User: The target is a Crp-like helix-turn-helix domain-containing protein from Thiotrichales, possibly just one domain of it.

Target sequence: MLPALGQGSSTPQEKRLRSLFRELAAQDQASLLKFAEFLASSATVVVQTPETCPEPVLLARPTTESVVKAIKRLKASYPMLSADKLLSPTSDLMAAHLIKGRPANEIIDELEQVFVEHYQQFKASWGQPL

Starting minibinder, 82 residues: SERERRLRRRLLEVARRFFRHLGVLDEELDRELEREVERHPSPGSLIKAFRRLFEKRVDPDYGYEEGLIFMRVLERLARESQ

Structure prediction before any mutation:
Amino acid sequence: MLPALGQGSSTPQEKRLRSLFRELAAQDQASLLKFAEFLASSATVVVQTPETCPEPVLLARPTTESVVKAIKRLKASYPMLSADKLLSPTSDLMAAHLIKGRPANEIIDELEQVFVEHYQQFKASWGQPL
Amino acid sequence: SERERRLRRRLLEVARRFFRHLGVLDEELDRELEREVERHPSPGSLIKAFRRLFEKRVDPDYGYEEGLIFMRVLERLARESQ
């Protein structure tokens, strides 16, 4: 749940980690995330895997919104999805909008499809052995 | 070179639009963007300068992944303009 994952403020270590992450190539960013997920799952049993597959938090699509706002909304709707897998397709669609001039509504429609497709893959793999 | 000058101007335009989409573009940031174009004659160094402006103006807690997208878009523009 988003409120349970939210924190009131960032520690100095959290800020340093985010800064270092920004300096990495996307491949290394993905590797760092996988390592952090491993440590979190291995070092503590405080966070439990839910018995049922997490479902999206449905947020209404505004009649008008920017592509950046749509990405933020979709990330909020699908918090269970891996950020590293979504980075490339969302960046490609943002580039199509900002560089190639494709209309925002068309891009947002495709973004919604990308998130739905990734959720179906997540759902299909739910509960499989690590 | 003239090609590099045109690319730096396009990078500025895309960065400006991205910051506008985030809702953080104001006159001060716009002047900082223009200043970086004057300071950085190569497109590569300009992209790094725009990353630093992003980190200065956008809270990582709010816009971390947007920063990754920002950099990928600018790097794509530079690559396509070779």
């Amino acid at each position: 749940m988003l409120p349970a994952l939210g924190q009131g403020s960032s520690t100095p270590q959290e800020k340093r980690l985010r800064s270092l992450f920004r300096e990495l190539a996307a491949q290394d960013q993905a590797s760092l995330l996988k390592f952090a997920e491993f440590l979190a799952s291995s070092a503590t049993v405080v966070v439990q895997t839910p018995e049922t597959c997490p479902e999206p938090v449905l947020l209404a699509r505004p009649t008008t919104e920017s592509v950046v706002k749509a990405i933020k909304r979709l990330k909020a709707s699908y918090p269970m999805l891996s950020a590293d897998k979504l980075l490339s397709p969302t960046s490609d669609l943002m580039a199509a909008h900002l560089i190639k001039g494709r209309p925002a509504n068309e891009i947002i429609d495709e973004l919604e499809q990308v998130f739905v497709e990734h959720y179906q893959q997540f759902k299909a793999s739910w509960g499989q052995p690590l | 070179s003239e090609r590099e000058r045109r690319l730096r101007r396009r990078l500025l335009e895309v960065a400006r639009r991205f910051f506008r989409h985030l809702g953080v573009l104001d006159e001060e940031l716009d002047r900082e963007l223009e200043r970086e174009v004057e300071r950085h004659p190569s497109p590569g160094s300009l992209i790094k300068a725009f990353r630093r402006l992003f980190e200065k103006r956008v809270d990582p807690d709010y816009g971390y992944e947007e920063g990754l997208i920002f950099m990928r878009v600018l790097e794509r523009l530079a690559r396509e303009s070779q």

Where is the site?

Advisor: It is mainly a helical surface between target S66 and K100, met by binder helices 1 and 4. All structures and binding effects here are computed, not measured.

User: What does the binder edit I69T do? I69 rests against target I71 and M94.

Advisor: It is predicted to weaken binding. T69 touches target S91 and M94 but not I71, and contacts with V68, K72 and K100 are lost elsewhere. A smaller, polar side chain probably fills this hydrophobic spot less well.

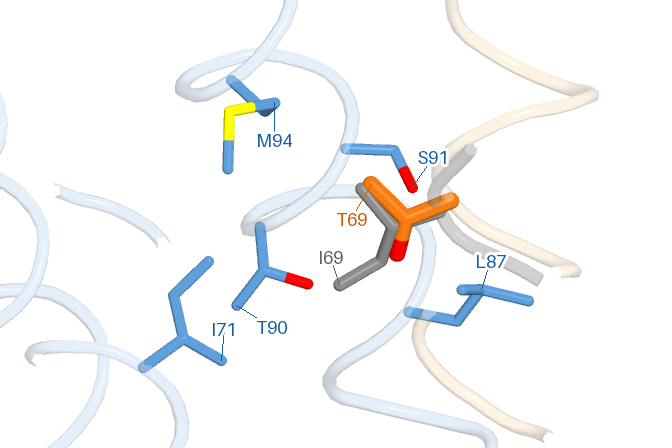
I69T near target I71, S91 and M94, with the old side chain gray, the new one orange and target residues blue. Throughout, dashed lines are the polar contacts of just the one model drawn; the discussion ignores those that don't recur across predictions.

User: And E55F/L77K? Binder E55 forms a salt bridge with target R22, and L77 touches target I99.

Advisor: Computed binding goes down. The pose shifts, F55 only grazes target S31 and K34, and K77 still meets I99. Losing the bridge or placing a charge beside isoleucine could each be responsible.

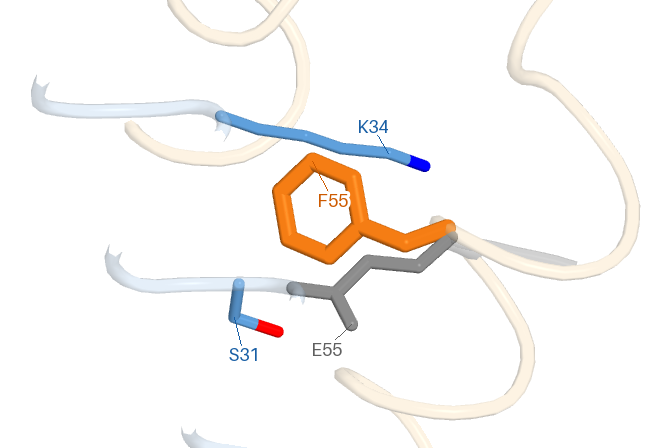
E55F with target S31 and K34, the old binder laid onto the new pose.

User: What about V58I/Y64P? Binder V58 is in a loop with no stable target contact, while Y64 lies against target F21.

Advisor: Predicted affinity falls sharply. Neither new residue holds a contact, and interactions with target L98 and K72 are lost elsewhere. Proline may distort helix 4, though the edits are not separated.

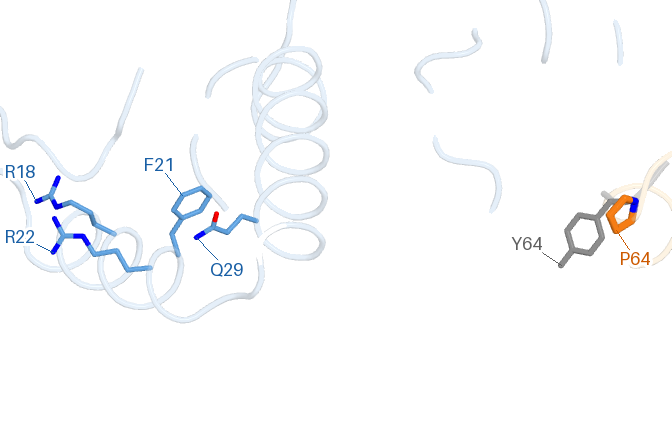
Y64P with target R18, F21, R22 and Q29.

User: Suppose the mutant is D61N/Y64F? Binder D61 has no lasting target contact, and Y64 again starts against F21.

Advisor: It ranks about the same. The pose shifts, and neither new residue keeps a contact. The F21 contact thus seems dispensable, suggesting its loss alone does not explain the proline mutant.

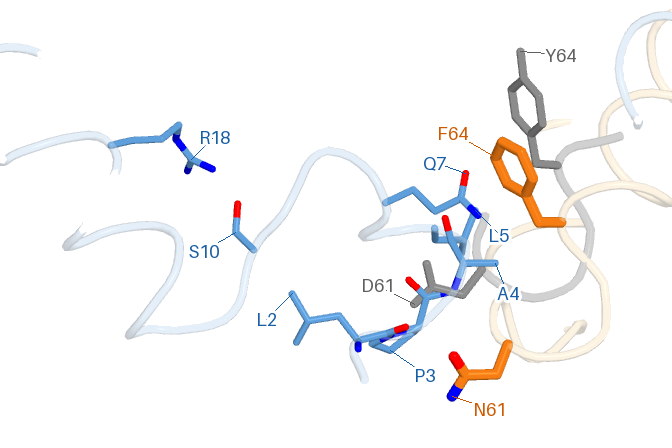
D61N/Y64F with target residues including L2, L5 and R18.

User: How does L22M/R76I fare? Binder L22 touches target V68, and R76 touches target A95 and forms a salt bridge with D92.

Advisor: This mutant is expected to be a stronger binder and becomes the best design so far. M22 stays on V68, while I76 gives up the bridge and meets A95 and I99. Added hydrophobic contact may help, but neither edit can be credited alone.

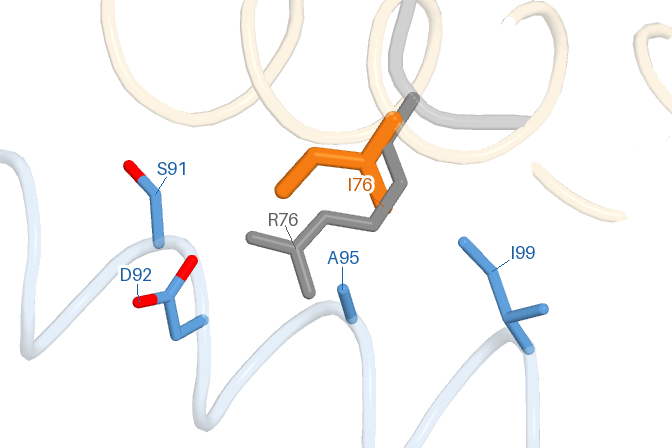
R76I with target S91, D92, A95 and I99.

User: Building on that, V14N/H21R? Binder V14 leans on target L98, and H21 on target S66 and V68.

Advisor: It ranks far worse, and no reliable binding arrangement emerges. Asparagine may suit the leucine poorly, or arginine may be too long for its spot.

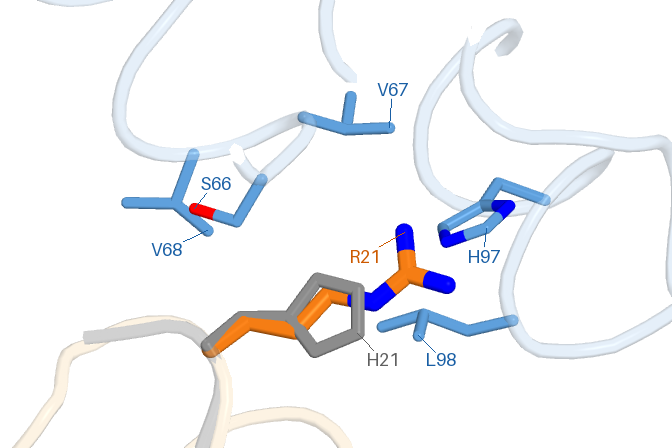
H21R with target S66, V68 and H97, the mutant laid onto the earlier design's pose.

User: And H21Q alone, replacing that same histidine beside S66 and V68?

Advisor: Predicted affinity rises, making this the best design so far, with L22M/R76I retained. Q21 keeps both contacts and adds hydrogen bonds to target H97 and the backbone of V67 and V68. Its slim, flexible amide can both donate and accept hydrogen bonds, which likely explains the fit.

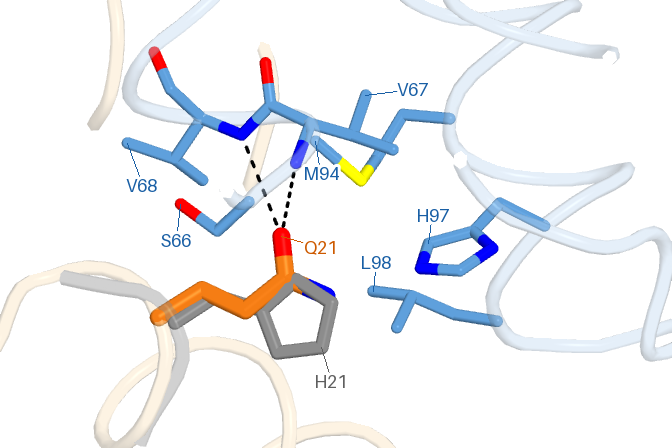
H21Q with target S66, V67, V68 and H97.

User: What happens with R17G? Binder R17 lies against target L98 and hydrogen-bonds to its backbone.

Advisor: Computed binding is essentially unchanged, so the edit is not kept. G17 hardly reaches L98, suggesting the arginine's contacts contribute little overall.

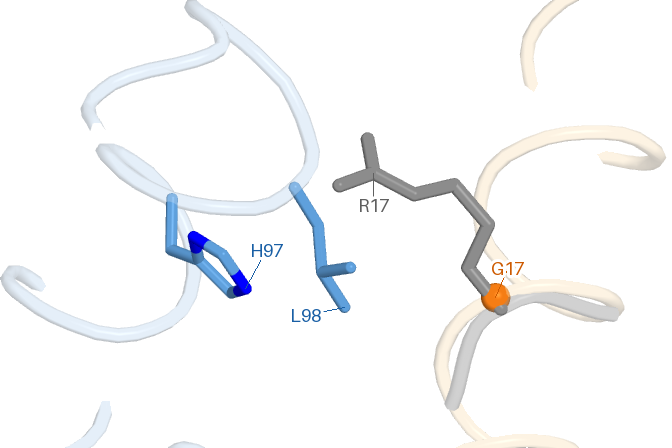
R17G with target H97 and L98.

User: R72Q? Binder R72 sits against target L87 and S91.

Advisor: The mutant ranks level with the best design so far. Q72 keeps both contacts, so the positive charge seems unnecessary.

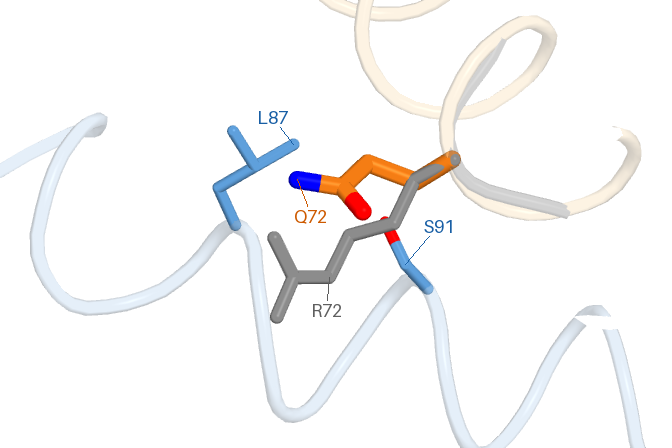
R72Q with target L87 and S91, the old binder laid onto the new pose.

User: Consider E66L/V73R. Binder E66 forms a salt bridge with target K72, and V73 nestles against target M94, A95 and I99.

Advisor: This is predicted to weaken binding greatly, leaving no dependable pose. It removes a charge pair and puts a long, charged side chain into a hydrophobic patch. Either could be the cause.

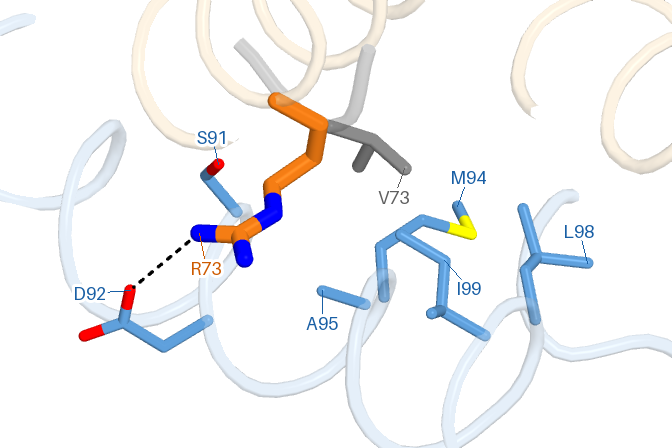
V73R with target M94, A95 and I99.

User: How about R17Q/I76L? In the best design so far, binder R17 hydrogen-bonds to target L98's backbone and I76 touches target A95.

Advisor: Predicted affinity holds about steady. Q17 only brushes L98, and L76 lightly touches target S91, D92, A95 and I99. Position 17 again looks tolerant, and leucine appears able to stand in at 76.

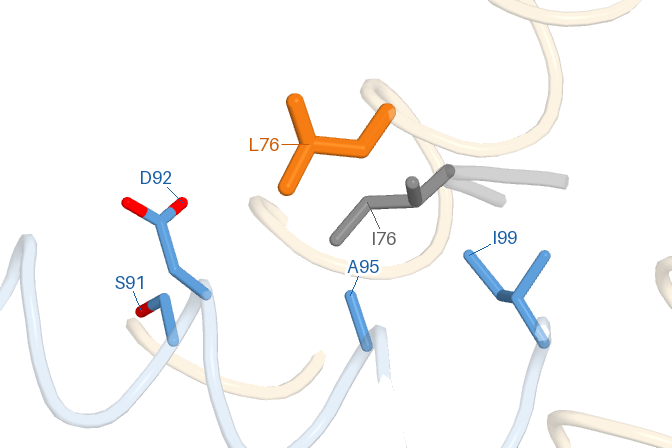
I76L with target S91, D92, A95 and I99.

User: What of Y62E? Binder Y62 lies against target K72 and makes a backbone hydrogen bond with it.

Advisor: Computed binding barely moves. E62 loses the side-chain contact but keeps the hydrogen bond, and forms no salt bridge with the lysine.

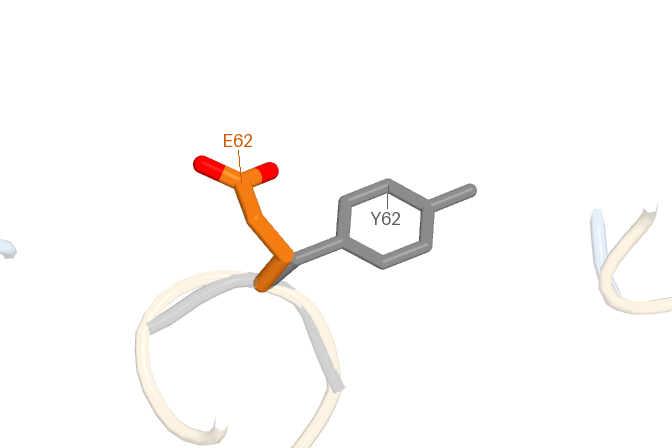
Y62E, the old binder laid onto the new pose, with no target residue near enough to draw.

User: And Y62V, replacing the same tyrosine beside K72?

Advisor: It also ranks about the same. V62 keeps only the backbone hydrogen bond, which presumably needs no particular side chain.

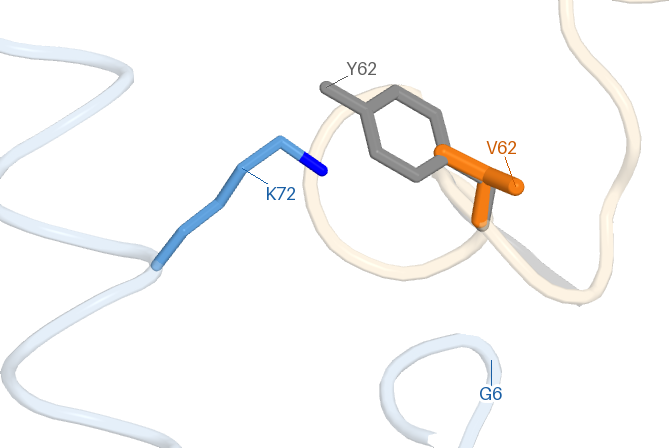
Y62V with target G6 and K72, the old binder laid onto the new pose.

User: What if that tyrosine loses just its hydroxyl, in Y62F?

Advisor: No real change in binding is predicted. F62 keeps both the hydrogen bond and the contact with K72. Since glutamate and valine do as well, the ring probably adds little, and Y62 stays.

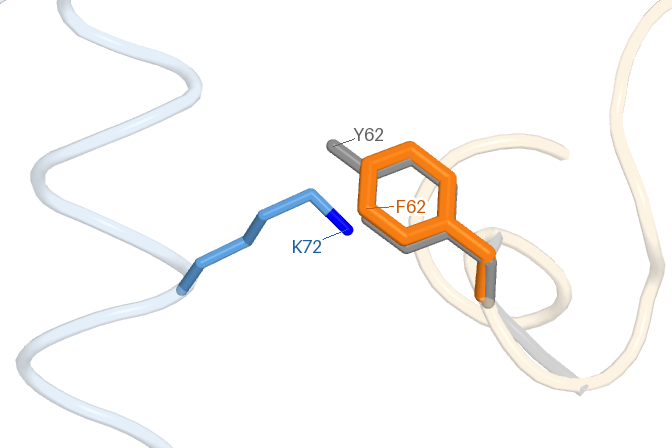
Y62F with target K72, the old binder laid onto the new pose.

User: What does V14W/F18Y do? Binder V14 touches target L98, and F18 sits among target V68, M94 and L98.

Advisor: The mutant is expected to be a much weaker binder, and its placement is uncertain. Tryptophan may crowd L98, or tyrosine's hydroxyl may be buried without a partner. The pair does not reveal which.

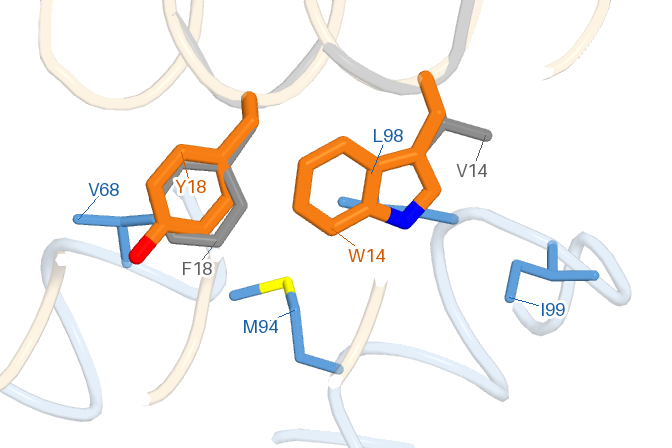
V14W/F18Y with target V68, M94, L98 and I99, the mutant laid onto the earlier design's pose.

User: And R10V? Binder R10 just skims target I99.

Advisor: The ranking hardly changes. V10 makes no stable target contact, so this position is probably peripheral.

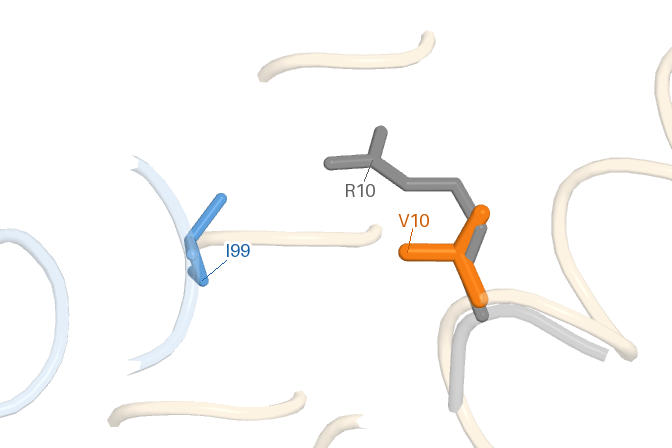
R10V with target I99.

User: What about Q21W? Binder Q21 touches target S66 and V68 and hydrogen-bonds to H97 and the V67 and V68 backbone.

Advisor: Computed binding goes down steeply. W21 rests on target H97 and L98 without those hydrogen bonds. Binder F18 also loses V68, and E66 no longer lies against K72. The bulky ring likely cannot fit where glutamine does.

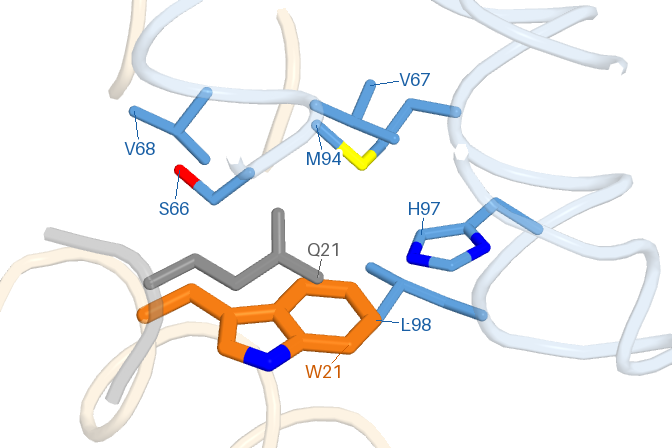
Q21W with target S66, V67, V68, H97 and L98.

User: Which design is best overall, and what does this target want?

Advisor: The best is H21Q/L22M/R76I, which ranks far better than the start and has a confidently predicted interface.

Final sequence: SERERRLRRRLLEVARRFFRQMGVLDEELDRELEREVERHPSPGSLIKAFRRLFEKRVDPDYGYEEGLIFMRVLEILARESQ

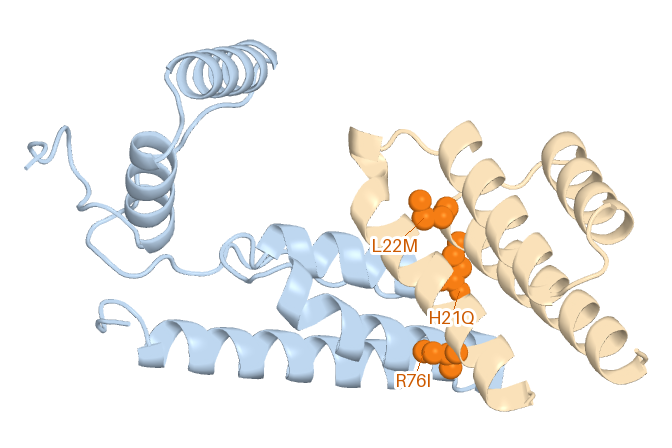
The final complex, with the target pale blue, the binder pale orange and side chains that differ from the start as orange spheres.

The predictions favor glutamine at binder position 21, hydrogen-bonding to target H97 and the V67 and V68 backbone. They also favor hydrophobic side chains over target V68, I71, M94, A95, L98 and I99. Binder V14, F18, M22, I69, V73, L77 and isoleucine or leucine at 76 supply these, though only 69 is tested alone.

Binder E65, E66 and E80 pair with target K75, K72 and K100 in the model, but their separate value is unknown. Binder positions 10, 17, 62 and 72 tolerate the substitutions tried.

The predictions argue against tryptophan at 21 and threonine at 69. On the less certain evidence of paired edits, they also disfavor proline at 64, arginine at 21, the loss of E55 or E66, and polar, charged or oversized residues at 14, 18, 73 and 77.